User: The target is a winged helix DNA-binding protein from Chloroflexota bacterium.

Target sequence: MSESIVRRLLSLMRYSHRFGHQLQREYGVSGRRLSVLRFLLDHDGRSLGDISRYLNLRDGTTSPLLESMAQAGLVSKTRCTTDCRRVRFSLTEEGRALAERAPLTVFARLRLELPTLEPAELHEIDGALERLLSMADLDPSLLE

Starting minibinder sequence: SSEEEDEAYERERERLLRQVLVALLKNLAFIVRTAINPDGDEEEIMAEDNRLYNRAMALYERYEKYVEEFERKKRQ

Computed backbone of the complex, before any changes:
């Protein structure tokens, strides 16, 4: 088995893990919150449903997330005067500043962007990882 | 003999390295699976991610110590 493959995976996982901790510690945001902020940075004034579809979350998961973000002063709720049954979410000044200030690297995309992929793509990736795990577990005597 | 010791070393080294690989793949698979079914409690998801990550790091540290000890013995 190639040690360089393990070292590359190790580096990827270390960076991804430390990025998540840095976000929370230095910027006070979870990965989910940052995903919302970045979506609204490019797509301001979006409904709960729009945000749910982008994040691949159910409305029941997205609603308390957005309420929590509104209470934290990161997003604002606006009731459309022409469609009173719809609430739209926009970045506050603080939310926009945080979205622009938070670090984003290639590995941040792993934790932030995976949930935005189509379900079929995610299932293909999961299948590939499952096959790799099966190969690594099934016959350790065949490893180099 | 020295050849038998080298073969035993390489067998154990590969075994330890395999454990690191499996742990890293399990952590990555967990990340992918939570992206597929993202509706879980974020704090519980983070806790499990931390557990898998820490397991992988502990296994890699064990691997590194084993390699370092063998190399030290060969220099003596």
């Amino acid at each position: 088995m190639s040690e360089s493959i393990v070292r590359r995976l190790l580096s990827l996982m270390r960076y991804s893990h430390r990025f998540g901790h840095q976000l929370q510690r230095e910027y006070g945001v979870s990965g989910r919150r940052l995903s919302v902020l970045r979506f609204l940075l490019d797509h301001d004034g979006r409904s709960l449903g729009d945000i749910s579809r982008y994040l691949n979350l159910r409305d029941g998961t997205t609603s308390p997330l957005l309420e929590s973000m509104a209470q934290a002063g990161l997003v604002s709720k606006t009731r459309c005067t022409t469609d009173c049954r719809r609430v739209r979410f926009s970045l506050t000044e603080e939310g926009r500043a945080l979205a622009e200030r938070a670090p984003l690297t290639v590995f941040a995309r792993l934790r932030l962007e995976l949930p935005t992929l189509e379900p079929a793509e995610l299932h293909e990736i999961d299948g590939a990882l499952e096959r790799l795990l099966s190969m690594a577990d099934l016959d350790p005597s065949l490893l180099e | 003999s020295s050849e038998e010791e080298d073969e035993a070393y390489e067998r154990e080294r590969e075994r330890l390295l395999r454990q690191v690989l499996v742990a890293l793949l399990k952590n990555l698979a967990f990340i992918v699976r939570t992206a597929i079914n993202p509706d879980g409690d974020e704090e519980e998801i983070m806790a499990e991610d931390n557990r898998l990550y820490n397991r992988a790091m502990a296994l890699y540290e064990r691997y590194e110590k084993y390699v370092e000890e063998f190399e030290r013995k060969k220099r003596q």

Advisor: All structures and binding effects discussed here are predicted by computation, not measured in a laboratory.

User: In the first trial, does Asn27His cost the binder anything in binding to the target?

Advisor: Yes, binding is predicted to fall. Asn27, in the binder's first helix, rests against target Met13. With histidine there, the complex cannot be modelled reliably, perhaps because the ring needs more room than the amide. The starting design remains the reference for comparison.

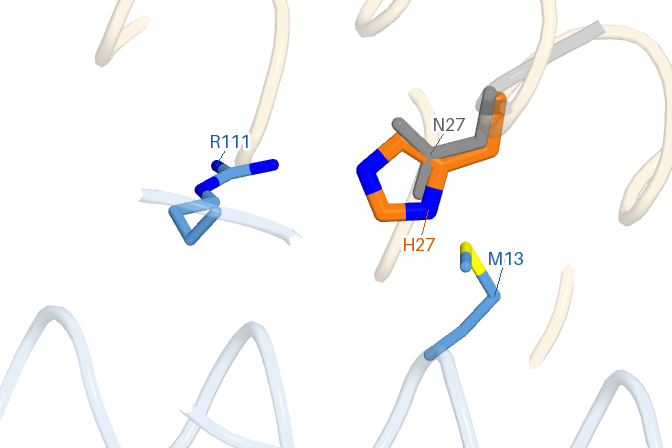
Asn27His near target Met13 and Arg111, with the old side chain gray, the new one orange and target residues blue. Throughout, dashed lines are the polar contacts of just the one model drawn; the discussion ignores those that don't recur across predictions.

User: Is binding worse or better with Ile31Tyr?

Advisor: Worse, as predicted. Ile31, one helical turn along, only grazes target Met13, Arg111 and Leu114. That might suggest space to fill, but the tyrosine variant finds no dependable binding position. A large, rigid ring may fit poorly here, and the change is dropped.

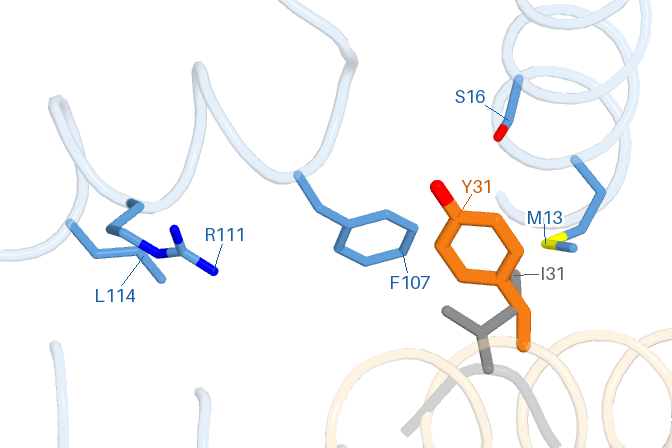
Ile31Tyr with target Met13, Ser16, Phe107, Arg111 and Leu114.

User: Does Tyr60Phe/Glu64Asp strengthen binding?

Advisor: Yes, predicted binding strengthens. Both positions are in the binder's second helix. Tyr60 lies against target Leu10, and phenylalanine keeps that contact while adding target Arg7. Glu64 has no steady partner, whereas Asp64 brushes the same arginine. Elsewhere, binder Arg13 gains a salt bridge to target Glu3, and binder Met57 leaves target Arg14.

Removing a hydroxyl may suit the greasy surface of the leucine, but neither change can be credited alone. The pair becomes part of the reference.

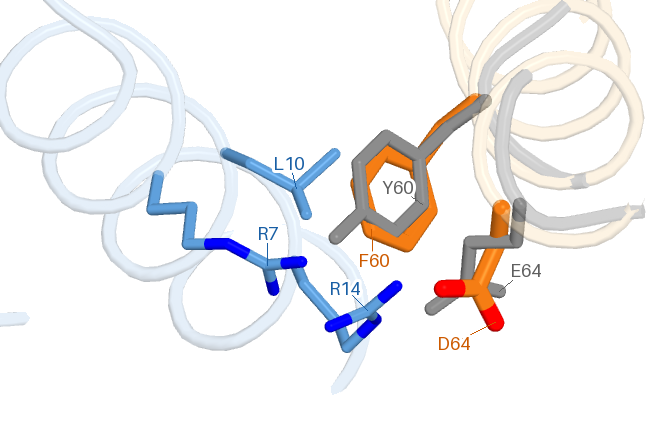
Tyr60Phe/Glu64Asp with target Arg7, Leu10 and Arg14.

User: Does Val20Ala favour binding or disfavour it?

Advisor: The prediction strongly disfavours it. Val20, in the first helix, sits against target Val6, and with alanine no credible complex emerges. A lone methyl group probably leaves a gap in the hydrophobic packing, so valine stays.

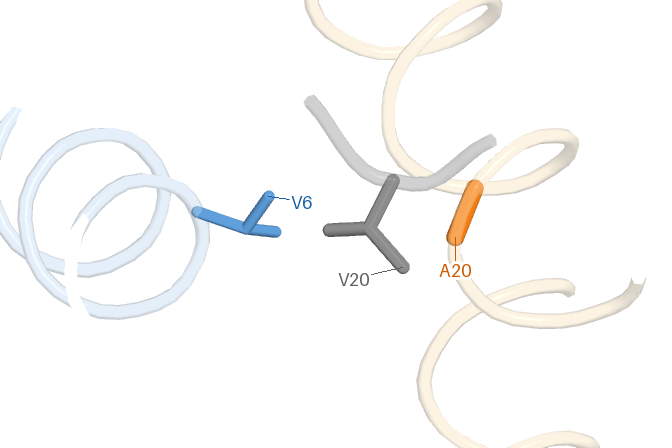
Val20Ala beside target Val6.

User: Would Ala35Asn/Asp49Glu tighten or loosen the grip on the target?

Advisor: Loosen it, in the model. Ala35, near the end of the first helix, nestles against target Leu114, Pro115 and Leu122, while asparagine only skims target Leu57. Asp49, in the second helix, forms a salt bridge with target Arg111, which glutamate trades for a hydrogen bond to target His17. The binder also shifts, losing contacts with target Met1.

A polar amide may be unwelcome on that nonpolar patch, or the longer acid may misplace its charge. This trial cannot separate the two, and neither is kept.

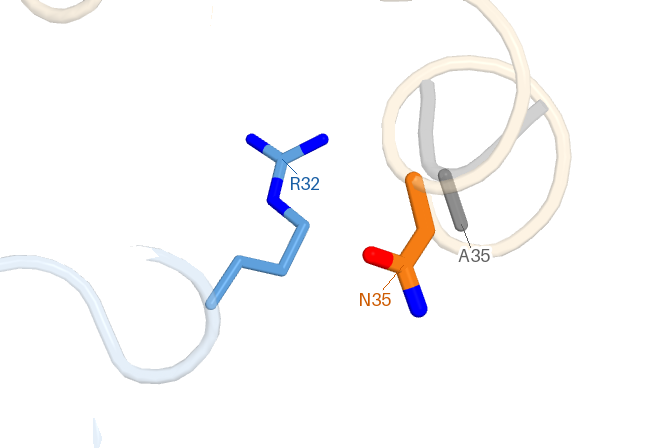
Ala35Asn near target Arg32, with the old binder laid onto the new pose.

User: If Arg51Glu were adopted, would it be worth keeping for binding purposes?

Advisor: No, predicted binding declines. Neither residue at this second-helix position touches the target steadily. The binder nevertheless shifts, with its Leu17, Arg18 and Leu21 all leaving target Met1. Reversing the charge could have an indirect effect, but the local contacts do not explain the loss.

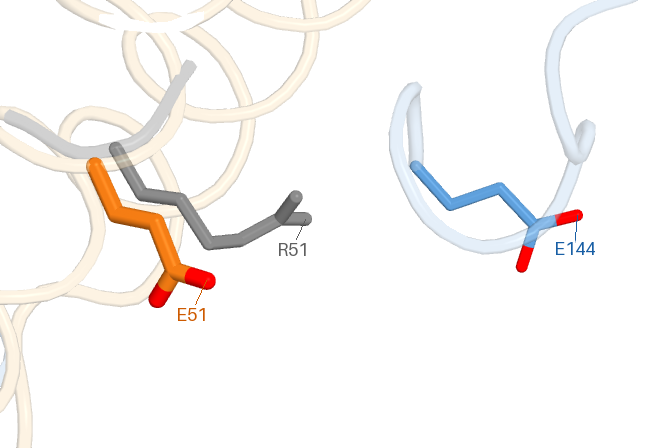
Arg51Glu with target Glu144.

User: Does Leu25Glu/Leu28Glu cost us any binding?

Advisor: Yes, a great deal is predicted to be lost. In the middle of the first helix, Leu25 meets target Leu9, Leu132 and Leu133, while Leu28 meets target Met13, Leu110 and Leu129. With both as glutamate, no reliable complex forms in the model. Burying charges among those hydrophobic side chains would mean shedding water with no opposite charge to compensate, a likely reason for the loss. Both leucines stay.

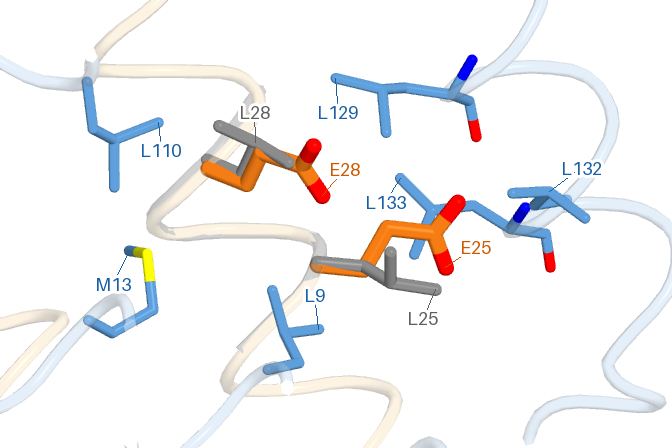
Leu25Glu/Leu28Glu laid onto the earlier design's pose, with target Leu9, Met13, Leu110, Leu129, Leu132 and Leu133.

User: Is binding worse or better with Ile31Phe?

Advisor: It is predicted to be worse. In the current reference, Ile31 leans on target Arg111. Phenylalanine also reaches target Leu110, Leu114 and Pro115, but the backbone of Gly40, in the binder's loop, loses its hydrogen bond to target Arg32. Broader contact need not mean a better fit. Together with the tyrosine result, this suggests that aromatic bulk suits the position poorly, with or without a hydroxyl.

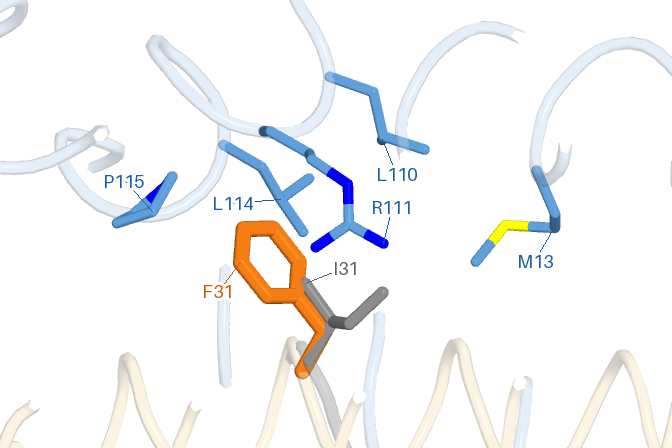
Ile31Phe with target Met13, Leu110, Arg111, Leu114 and Pro115.

User: Does Leu21Phe strengthen the binder's hold?

Advisor: No, computed binding stays about the same. Leu21, in the first helix, touches target Met1 and Val6. The ring keeps both and extends to target Leu9 and Ala136, while binder Tyr53 loses target Met13. This spot seems to accept a larger hydrophobic group without rewarding it, so the reference keeps leucine.

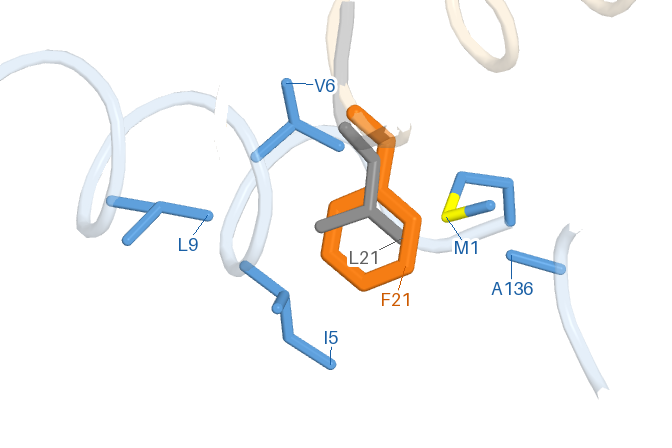
Leu21Phe with target Met1, Ile5, Val6, Leu9 and Ala136.

User: Does Arg18Trp/Leu28Phe favour binding or disfavour it?

Advisor: It heavily disfavours predicted binding. Arg18, in the first helix, rests on target Met1, and Leu28 sits among target Met13, Leu110 and Leu129. With both aromatic replacements, the binder's placement becomes uncertain. Phenylalanine may crowd the leucine's niche, or tryptophan may be a poor substitute for flexible, charged arginine. Either could be responsible, and both are dropped.

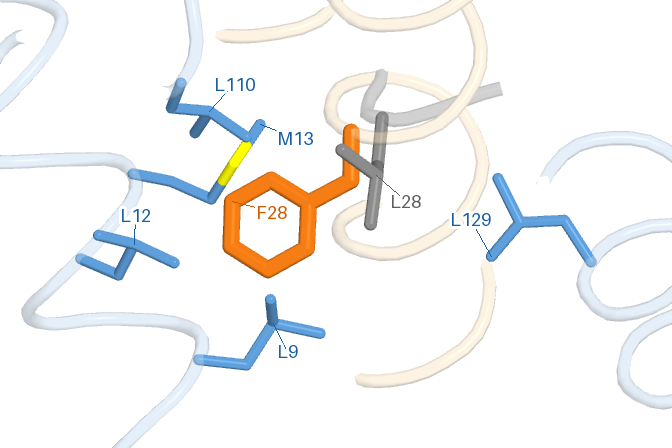
Leu28Phe laid onto the earlier design's pose, with target Leu9, Leu12, Met13, Leu110 and Leu129.

User: Would Asn27Tyr tighten or loosen the grip?

Advisor: It is expected to loosen it sharply. In the reference, Asn27 both touches target Met13 and hydrogen bonds to target Arg111. Tyrosine, like histidine before it, yields no trustworthy complex. A compact polar side chain appears to fit here where a ring does not, so asparagine stays.

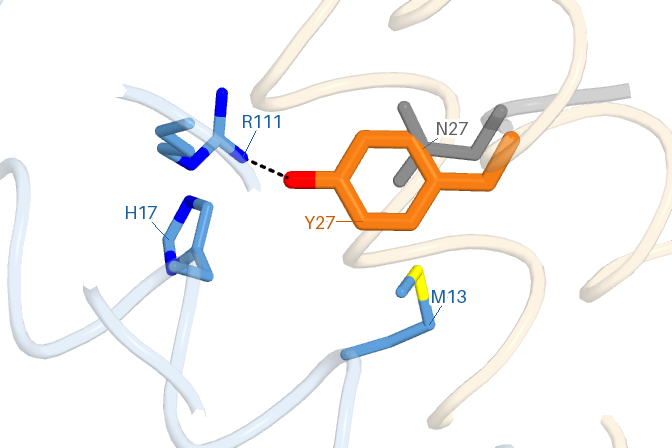
Asn27Tyr with target Met13, His17 and Arg111.

User: If Glu43Leu were adopted, would it be worth keeping?

Advisor: Yes, predicted binding improves greatly. Glu43, early in the second helix, has no lasting contact with the target. Leucine settles against target Phe39, Asp50, Arg53 and Tyr54. The aromatic rings offer it a hydrophobic surface, and removing a negative charge near that aspartate may help as well.

The whole binder moves too. Its Leu17 exchanges target Met1 and Glu3 for Leu10, its Leu21 gains target Leu9, and its Leu24 gains target Leu12, while its Arg13 loses the salt bridge to target Glu3. The benefit may come from both the new patch and this reseating. This design becomes the reference.

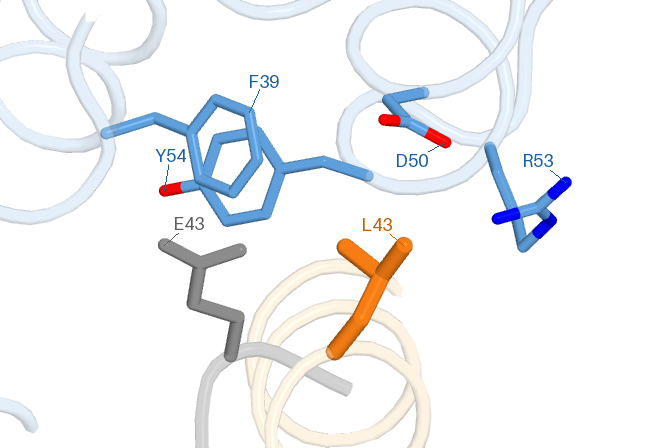
Glu43Leu with target Phe39, Asp50, Arg53 and Tyr54, the old binder laid onto the new pose.

User: Does Glu61Leu cost us anything in binding?

Advisor: No, it gains binding in the prediction. Glu61, further along the second helix, hardly reaches target His17, whereas leucine lies firmly against it. A nonpolar side chain can cover a histidine ring without the cost of partly burying a charge, which may explain the gain. Other contacts rearrange, with binder Val22 gaining target Leu133 and binder Ile31 losing target Phe107. Leu61 joins the reference.

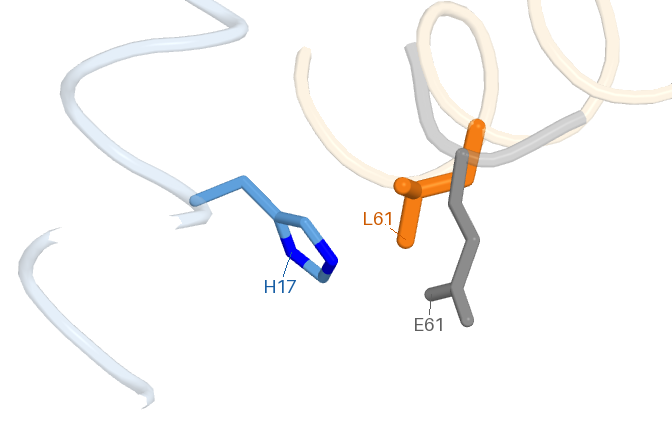
Glu61Leu beside target His17.

User: Is binding worse or better with Val20Ile/Ile36Phe?

Advisor: Worse, by the prediction. Val20 now only grazes target Leu10, and isoleucine firms up that contact. At the end of the first helix, Ile36 meets target Leu122, His123 and Asp126, and phenylalanine lets go of the aspartate. Binder Ala35 also loses target Leu114, and the backbone of binder Ala47 loses its hydrogen bond to target Asn56. The ring may unsettle this end of the interface, but the changes are not tested separately. Neither carries forward.

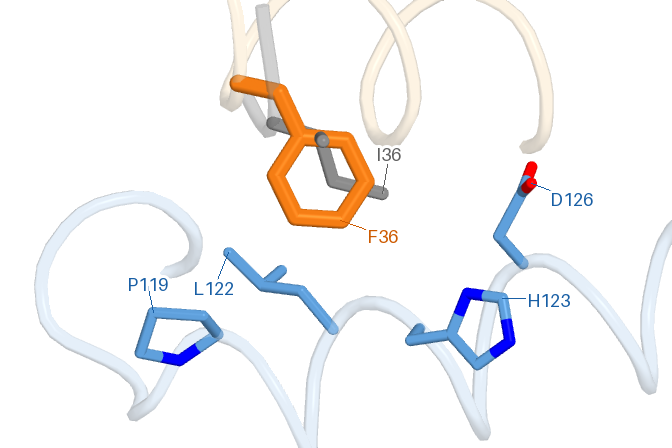
Ile36Phe with target Pro119, Leu122, His123 and Asp126.

User: Does Asn50Glu strengthen binding?

Advisor: No, modelled binding gets weaker. Binder Asn50, in the second helix, rests against target Tyr54 and hydrogen bonds to its backbone. Glutamate gives up both interactions for a hydrogen bond to target Ser35. It is longer and, unlike asparagine, cannot normally donate a hydrogen bond, so it probably cannot fill the same role. Asparagine stays.

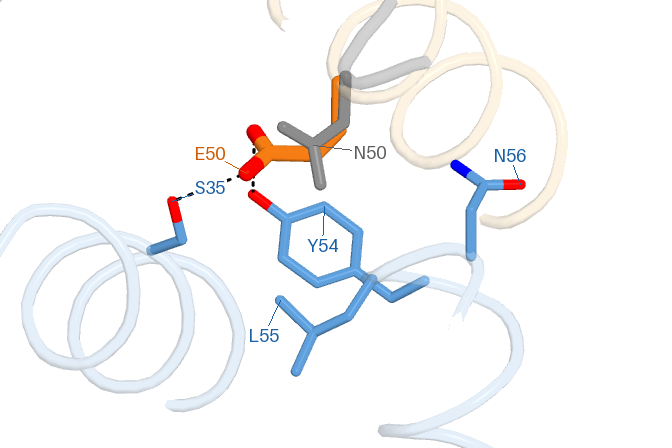
Asn50Glu with target Ser35, Tyr54, Leu55 and Asn56.

User: Does Leu17Met/Ile45Val favour binding or disfavour it?

Advisor: Neither, the prediction suggests. In the first helix, Met17 touches target Val6 and Leu10 just as leucine does. In the second, Val45 remains at the fringe of target Arg111, like isoleucine. Around target Leu10, binder Val20 and Leu21 gain contact while binder Phe60 loses it. These conservative swaps seem to preserve the fit without improving it, and the reference is unchanged.

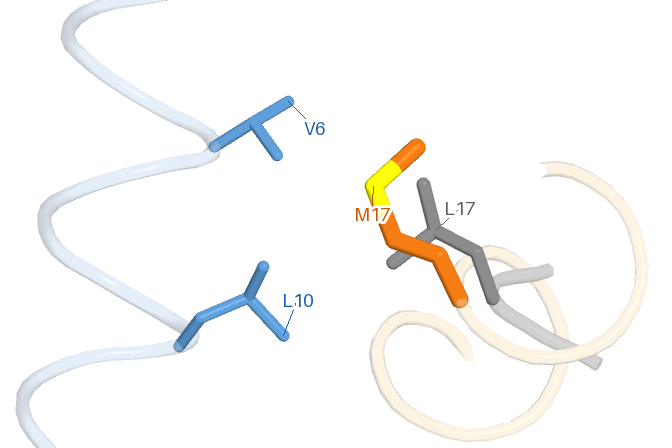
Leu17Met with target Val6 and Leu10.

User: Would Val22Leu tighten or loosen the grip?

Advisor: Likely neither, as predicted binding holds level. Val22, in the first helix, contacts target Leu133 and Ala136, while the longer leucine reaches target Asp137 instead. Binder Lys26 loses target Leu133, and binder Tyr53 gains a hydrogen bond to target Ser16. The gains and losses may cancel, and valine is retained.

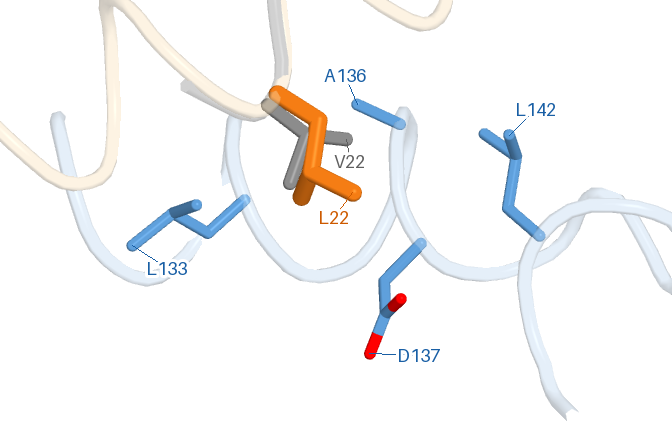
Val22Leu with target Leu133, Ala136, Asp137 and Leu142.

User: If Ala47Glu were adopted, would it be worth keeping?

Advisor: No, binding is expected to decline. Ala47, in the second helix, sits against target Tyr54, and its backbone hydrogen bonds to target Asn56. Glutamate keeps the tyrosine contact and reaches target Arg53, but forms no salt bridge with it and loses the backbone bond. A small side chain probably allows the close approach that bond needs.

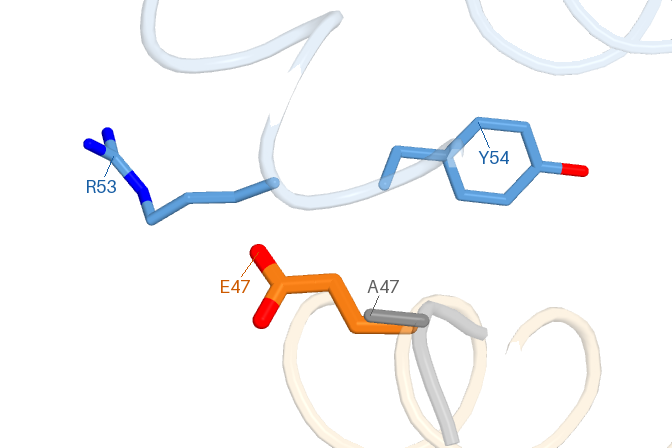
Ala47Glu with target Arg53 and Tyr54.

User: Does Ile36Thr cost us any binding?

Advisor: No, predicted binding holds about steady. Threonine gives up isoleucine's contacts with target Leu122, His123 and Asp126 and touches target Pro115 instead. Binder Ile31 loses target Leu114, while binder Arg13 gains a salt bridge to target Glu144, which may help compensate. A smaller, more polar residue seems tolerable at this helix end, but brings no gain, so isoleucine stays.

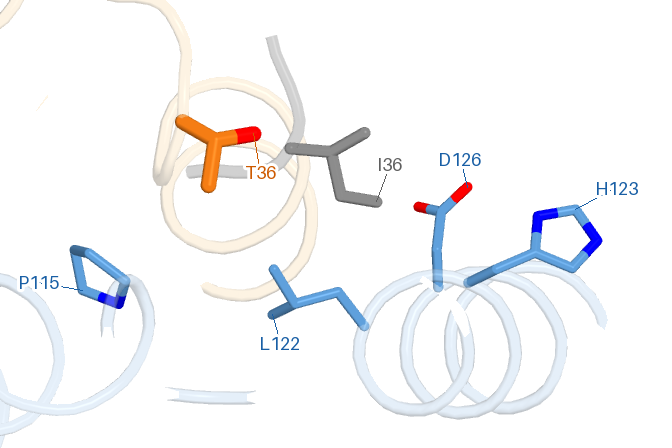
Ile36Thr with target Pro115, Leu122, His123 and Asp126.

User: Which design is best overall?

Advisor: The one carrying Glu43Leu/Tyr60Phe/Glu61Leu/Asp at position 64 in place of glutamate. It is predicted to bind far better than the start, and its interface is modelled with confidence.

Final sequence: SSEEEDEAYERERERLLRQVLVALLKNLAFIVRTAINPDGDELEIMAEDNRLYNRAMALFLRYDKYVEEFERKKRQ

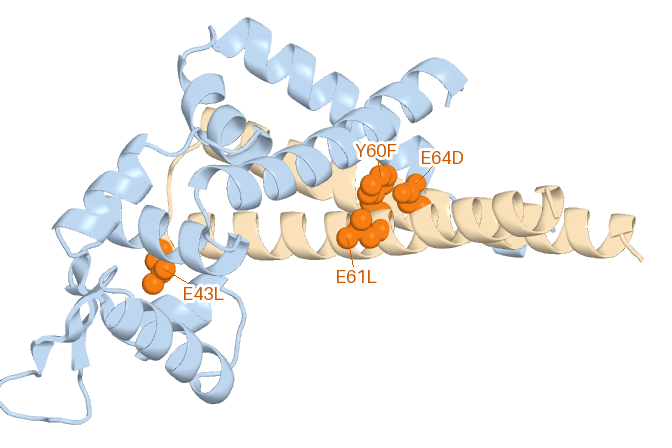
The final complex, with the target pale blue, the binder pale orange and side chains that differ from the start as orange spheres.

User: What does this target want from a binder?

Advisor: The predictions favour a hydrophobic face on the binder's first helix. Leu17, Leu21, Leu24, Leu25, Leu28 and Val32 cover a surface that includes target Val6, Leu9, Met13, Phe107, Leu129 and Leu133. Binder Ile31 and Ala35 continue that face onto target Leu114, and position 20 appears to need more bulk than alanine.

On the second helix, they favour leucine at 43 against target Phe39 and Tyr54, and leucine at 61 against target His17. Binder Phe60 and Asp64 help as a pair, ending up against target Leu10, Met13 and Arg14. Near target Tyr54, compact Ala47 and hydrogen-bonding Asn50 are preferred. Salt bridges complete the modelled interface, joining binder Arg18 to target Asp137, binder Arg33 to target Asp126 and Glu130, binder Asp49 to target Arg111, and binder Asp64 to target Arg14.

The predictions argue against rings at binder positions 27 and 31, glutamate at 47, 50 or 51, and paired acids at 25 and 28. Positions 21, 22 and 36 tolerate some variation. Above all, they favour leucine over glutamate where a poorly engaged side chain faces the target's aromatic rings.